Tuning a nanobody against a DUF6924 protein

The target, a DUF6924 domain-containing protein from Aliiroseovarius: MEDTTPFVRTDFSDSSKWKALLEEVSTENEMGFRAFVEPISDSRFDSADPVDVAHEYADAVVVFVVDVHTIQTGEVLCLNGEAPTEQIRAKAKDLWVVENNLSIGNLLFDELVEQVGEDGVLQSLEL

The starting nanobody: DVQLQESGGGLVQAGGSLRLSCAASGSTFKLFGMGWWRQAPGKEREFVARIMGGVDIALADSVKGRFTISIDSAENTLALQMNRLKPEDTAVYYCFAFSIRFYWGQGTQVTVSS

Predicted complex (target, then binder):
């Protein structure tokens, strides 16, 4: 079983932004960390409800969705694979925090929820 | 919570060596990794090295071939062996540890004289 997380496109209005976001999350930062994602750009998901998307990937611990909000802000939607109505946003530069910690079982999704601000976005690592 | 204590800094001649140590204590069981950053006067902090899972190592290009990072997981002690030191390596070196949060030590000064 591969250790990659679904990274699912639901906004098809800007392919350049999609590719740039995918490159950003997949590129090692200066500490050598990156998210390990499976990119999914299938037009059947165009404007799909992210909960329905997560149900198609029920074996995943977390599902990432790139929607219109992501295209506008760089904030990726992260859905708990076991309970997809539980959701947070994370900036592309911080997606490795979500992916790595959940994939290796270091944290539970609920523990990540505790780290979001009032706007629902995962607080960036300080310094 | 995790507490970090650095040691081993000091003054050394160019071309010399130093070994920094960082002891981690407290709730260390959730740590994903540990590493080193440095900050020279008037400059932004610069990543130096990190080790993840005890075996996955990344080093900044500026220190590859000269610095070695290792960890004693039984004692939660991180080491940075710094060889062939240059004046440009002069900085405060900060130990860090991380999971979802970063934990920082207070820093240890390394001064490399020409």
């Amino acid at each position: 079983m591969e250790d990659t997380t679904p990274f699912v496109r639901t906004d098809f209005s800007d392919s350049s932004k999609w590719k740039a976001l995918l490159e950003e999350v997949s590129t090692e930062n200066e500490m050598g960390f990156r998210a390990f994602v499976e990119p999914i750009s299938d037009s059947r998901f165009d404007s799909a409800d992210p909960v329905d998307v997560a149900h198609e990937y029920a074996d995943a611990v977390v599902v990432f969705v790139v929607d219109v909000h992501t295209i506008q802000t760089g904030e990726v939607l992260c859905l708990n694979g076991e309970a997809p109505t539980e959701q947070i946003r994370a900036k592309a530069k911080d997606l490795w925090v979500v992916e790595n910690n959940l994939s290796i079982g270091n944290l539970l999704f609920d523990e990540l929820v505790e780290q979001v601000g009032e706007d629902g976005v995962l607080q960036s690592l300080e310094l | 919570d995790v507490q970090l204590q650095e040691s081993g800094g000091g003054l050394v001649q160019a071309g010399g060596s130093l070994r920094l140590s960082c002891a981690a204590s407290g709730s260390t069981f959730k740590l994903f990794g540990m590493g080193w950053w440095r900050q020279a006067p008037g400059k932004e902090r610069e990543f130096v090295a990190r080790i993840m899972g005890g075996v996955d190592i990344a080093l900044a290009d500026s220190v590859k071939g000269r610095f070695t990072i290792s960890i004693d997981s039984a004692e939660n002690t991180l080491a940075l062996q710094m060889n062939r030191l240059k004046p440009e390596d002069t900085a405060v070196y900060y130990c860090f540890a991380f999971s979802i949060r970063f934990y920082w030590g207070q820093g240890t000064q390394v001064t490399v004289s020409s």

The site combines the target's E28–F33 loop, helical residues including W96, N100, N101, I104 and Q115, and further loop residues at N106–L107 and L125–L127. Numbering is sequential along each chain, not an antibody scheme, and residues belong to the nanobody unless marked as the target's.

All structures and outcomes here are computed predictions, not laboratory measurements. Each variant is built on and compared with the parent, the best design so far.

What does F32→L/R50→H do in CDR1 and CDR2?

Result: The predicted effect is negative. In the parent, F32 rests against target F33, N100 and I104, while R50 hydrogen-bonds to the backbone of target M31 and G32. A shorter histidine may not reach that backbone, but the variant cannot be placed reliably, and neither swap is isolated.

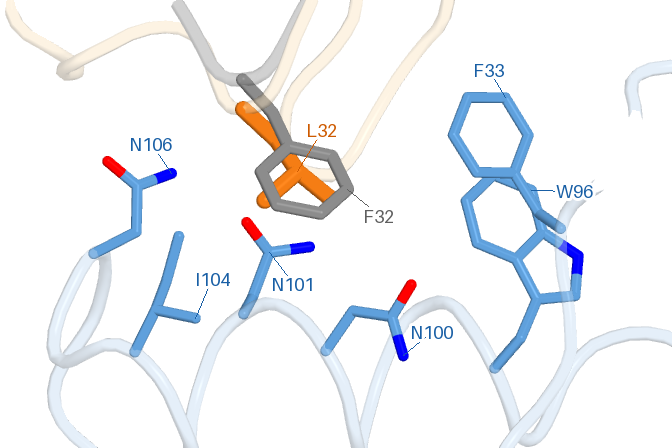
F32→L, with the old side chain gray, the new one orange and target residues, including F33, N100 and I104, blue. In every panel, a dashed line is a polar contact in that particular model; the text counts only contacts that most of the models share.

What about two tyrosines, F32→Y/F98→Y?

Result: This pair is expected to hurt. Both original rings, in CDR1 and CDR3, touch target F33. Hydroxyls could be costly to bury there, though the variant's binding geometry is uncertain.

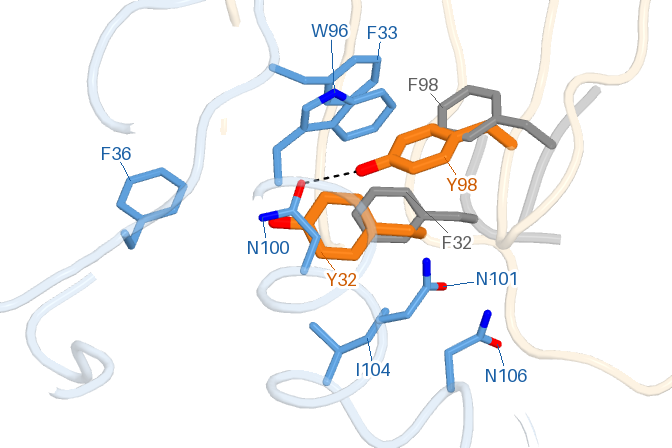
F32→Y/F98→Y beside target F33, W96 and I104.

How does K30→N/F102→Y fare?

Result: It comes out behind in the prediction. K30 in CDR1 forms a salt bridge with target E111, and F102 in CDR3 lies against target M31 and L125. Neutral asparagine cannot keep a salt bridge, but without a dependable structure either swap could be responsible.

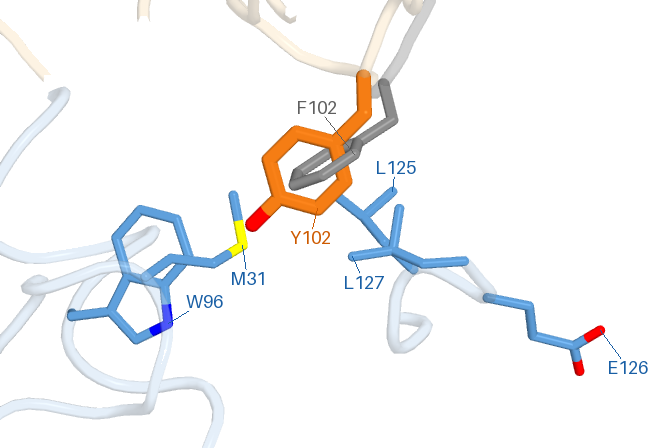
F102→Y with target M31, L125 and L127.

What happens with S99→L/F102→Y, both in CDR3?

Result: The modelled interaction gets weaker. S99 only grazes target N101 and N106, polar neighbours that may suit leucine poorly. Tyrosine again adds a hydroxyl near the target's nonpolar M31 and L125. The new contacts are unresolved.

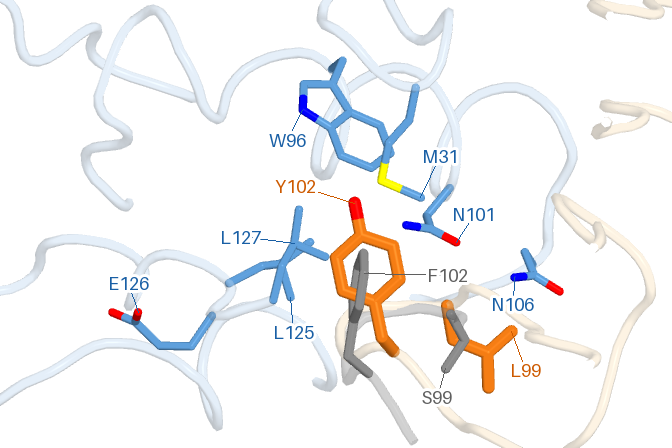
S99→L/F102→Y with target M31, N101, N106 and L125.

What does I100→F do alone in CDR3?

Result: The swap is expected to hurt. I100 nestles against target L107, L112 and Q115. A rigid ring may be too bulky for that spot, although no trustworthy placement confirms it.

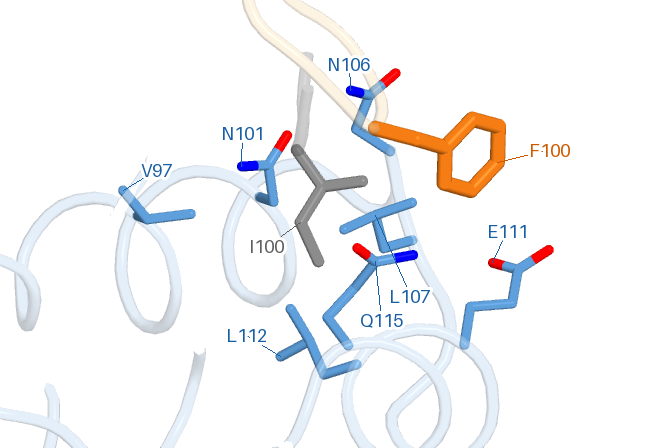
I100→F among target L107, L112 and Q115.

And the single swap F98→M?

Result: The prediction is about level, so the parent stays. Where methionine settles is unclear, but the tie suggests that the aromatic contact between F98 and target F33 is dispensable.

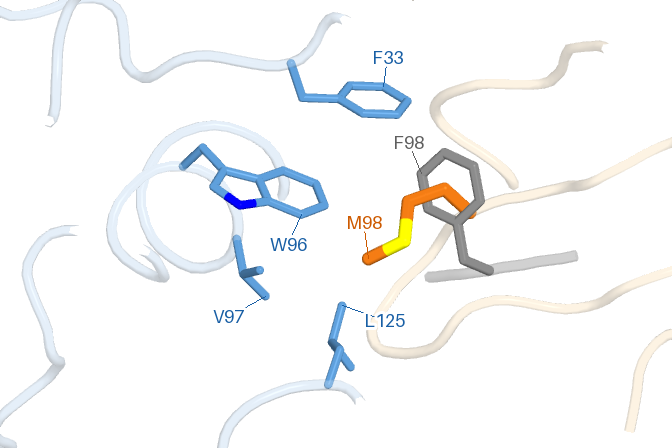
F98→M near target F33, W96 and L125.

How does S99→Y compare?

Result: Its predicted effect is negative. The variant has no well-defined binding position. One inference is that the space beside target N101 and N106 accommodates serine more easily than a large ring.

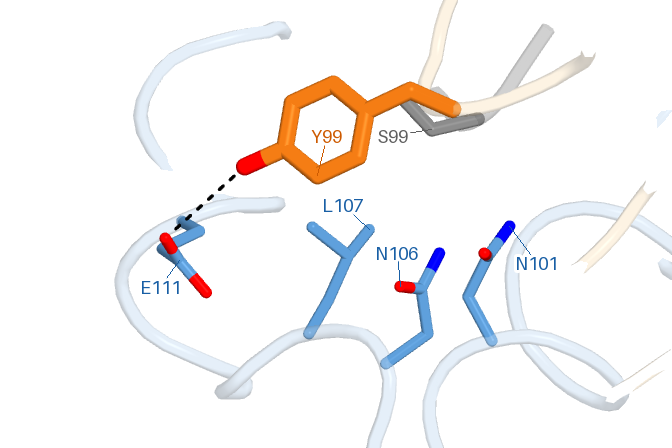
S99→Y with target N101, N106 and L107.

What comes of F32→L/R101→T?

Result: The modelled interaction is essentially unchanged, and neither swap is kept. L32 retains target I104 but exchanges target F33 and N100 for N106. In CDR3, R101 skims target Q115 and L125, and T101 skims only the latter. S99 gains a backbone hydrogen bond to target N101, with no net benefit.

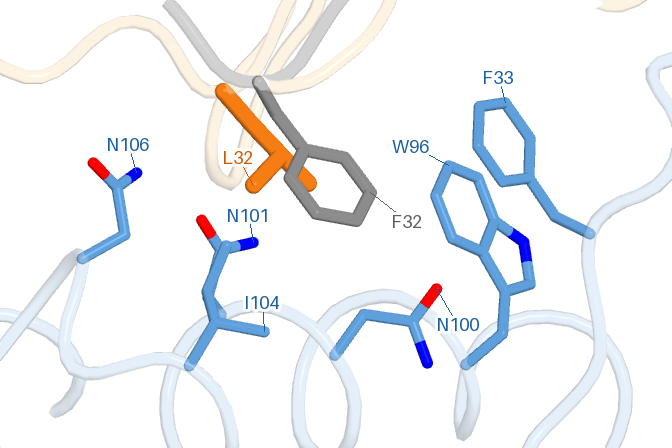
F32→L with target F33, I104 and N106.

What if the pair is F32→L/F98→I?

Result: This variant comes out far ahead in the prediction and becomes the parent. L32 lies against target N100, N101 and I104. I98 keeps the old ring's contact with target F33 and adds target W96 and L125, while S99 gains the backbone hydrogen bond to target N101. Branched isoleucine may fit this hydrophobic patch better than a flat ring. The preceding tie, also with L32, hints that I98 matters, but the swaps may act together.

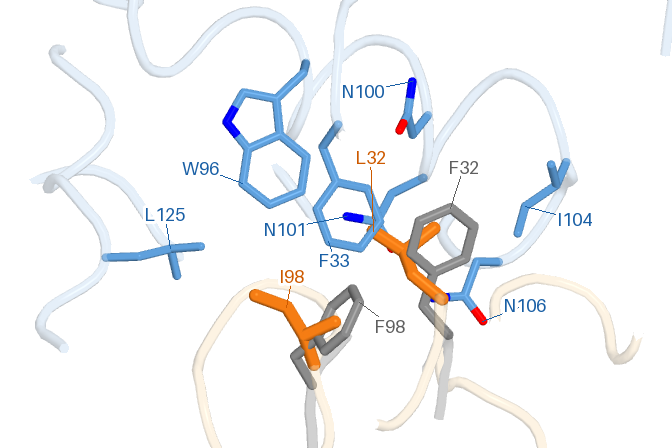
F32→L/F98→I with target F33, W96, N101 and L125.

How does L32→N/R101→I affect this parent?

Result: The predicted effect is strongly negative. R101 merely brushes target L125, whereas L32 covers target N100, N101 and I104. Losing that nonpolar cover is a plausible cause, but the swaps are not separated and the new arrangement is uncertain.

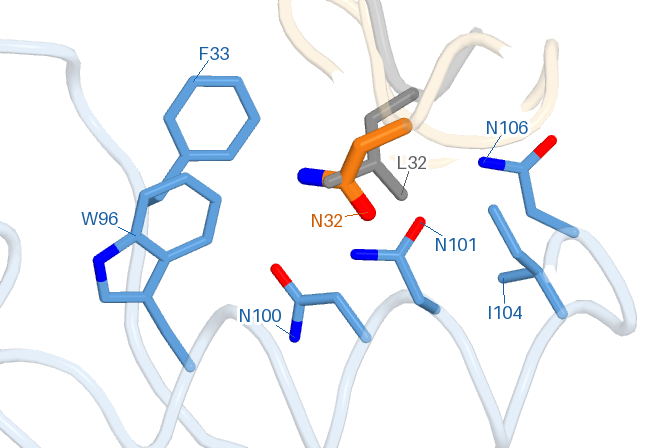
L32→N beside target N100, N101 and I104.

What follows from I100→S/F102→Y?

Result: The modelled interaction gets much weaker. I100 sits snugly against target V97, L107 and Q115, which the small, polar serine only grazes. Y102 keeps the ring's contacts with target M31, L125 and L127 and adds target E126. Lost packing at 100 seems the likelier cause, though tyrosine may contribute.

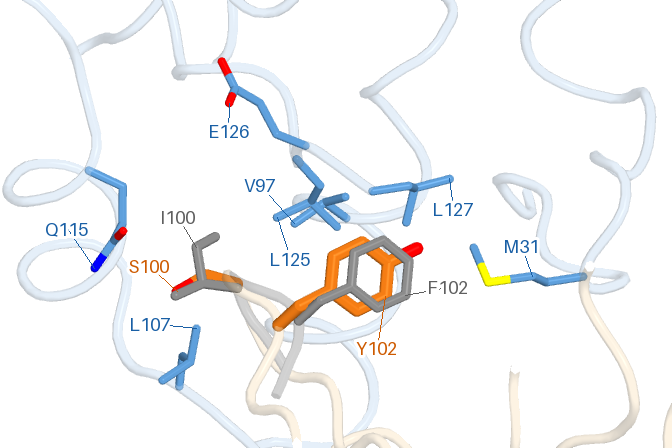
I100→S/F102→Y with target V97, L107, L125 and E126.

Where does L32→R/I98→V land?

Result: It falls far behind in the prediction, with no reliable geometry. Arginine brings charge to where leucine meets target I104, and the shorter valine may fill less of the space between target F33, W96 and L125. Either could be costly.

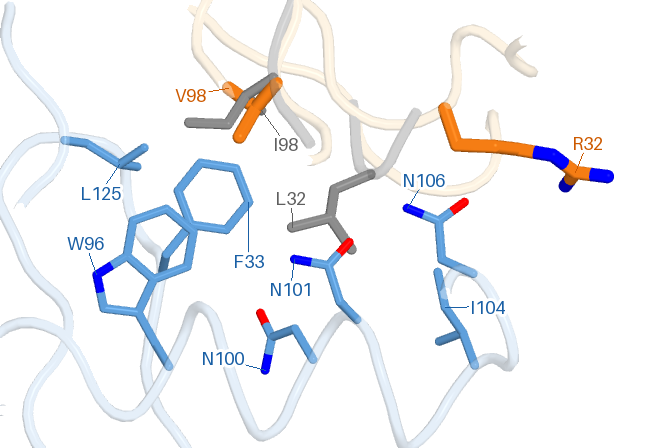
L32→R/I98→V laid onto the parent's pose, with target F33, W96, I104 and L125.

What about F29→V/I98→Q?

Result: These swaps are expected to hurt greatly. F29 in CDR1 hardly reaches target N106, though it may support its own loop. Glutamine puts a polar amide where I98 meets hydrophobic side chains. Both explanations are tentative, since the variant's contacts are undetermined.

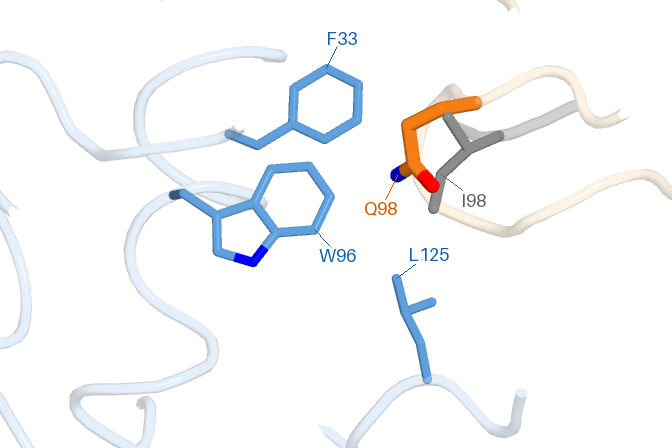
I98→Q with target F33, W96 and L125.

What does F102→I do by itself?

Result: It is expected to help, and it is carried forward. F102 leans on target M31, L125 and L127, while I102 meets target E126 instead. W37 also loses target L127, and I100 loses target L107. These contacts do not explain the gain.

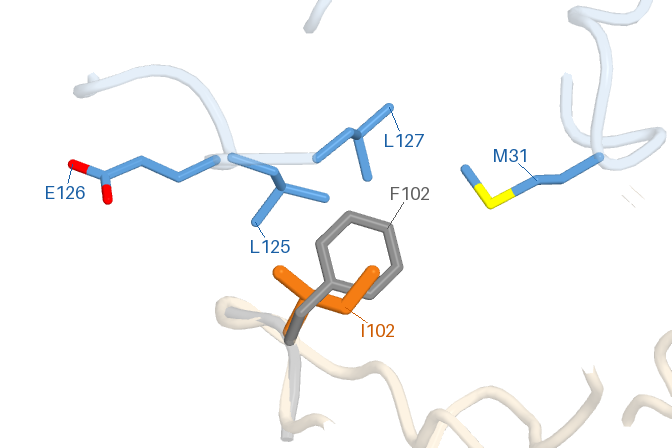
F102→I near target M31, L125, E126 and L127.

How does A58→Y/S99→N turn out?

Result: The modelled interaction gets stronger, and both swaps are kept. A58 in CDR2 scarcely reaches target M31 and G32, whereas Y58 presses against both. N99 preserves serine's backbone hydrogen bond to target N101. Fuller coverage of the target loop may explain the gain, but neither swap is tested alone.

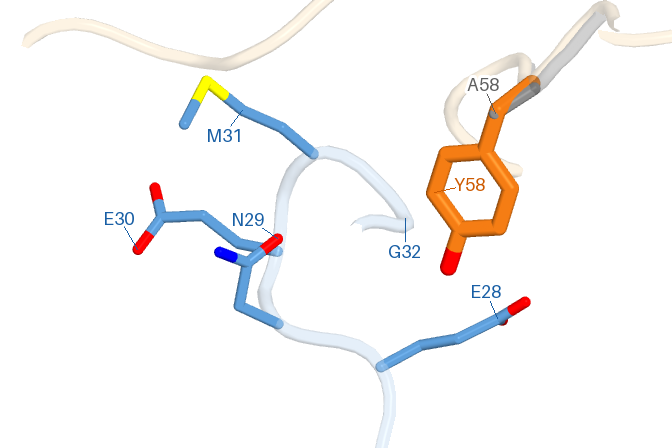
A58→Y beside target E30, M31 and G32.

The best design overall carries F32→L/A58→Y/F98→I/S99→N/F102→I and comes out far ahead of the start in the prediction, with a confidently modelled interface.

Its sequence: DVQLQESGGGLVQAGGSLRLSCAASGSTFKLLGMGWWRQAPGKEREFVARIMGGVDIYLADSVKGRFTISIDSAENTLALQMNRLKPEDTAVYYCFAINIRIYWGQGTQVTVSS

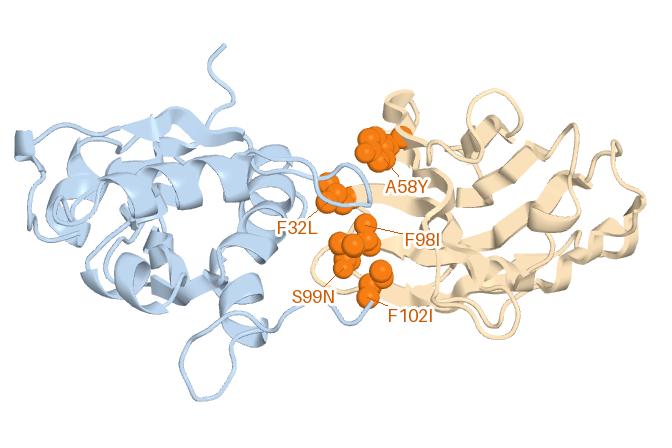
The final complex, with the target pale blue, the nanobody pale orange and side chains that differ from the start as orange spheres.

What does this target want from a binder?

The predictions favor medium-sized aliphatic side chains at the centre: L32 against target F33, W96 and N100, I98 against target W96 and L125, and I100 against target V97, N101 and Q115. Isoleucine is also preferred to phenylalanine at 102, for unclear reasons.

Around that core, the favored design surrounds target M31 with aromatic W37, F47, Y58 and F96, and sets M52 on target F33 and W104 on target L127. Hydrogen bonds involving backbone atoms link R50 to target M31 and G32, K30 to target N106, and N99 to target N101.

The predictions argue against tyrosine at 99 and phenylalanine at 100. Less firmly, because the evidence comes from paired swaps, they disfavor polar or charged residues at 32, polar ones at 98 and 100, tyrosine at 102, and giving up K30 or R50.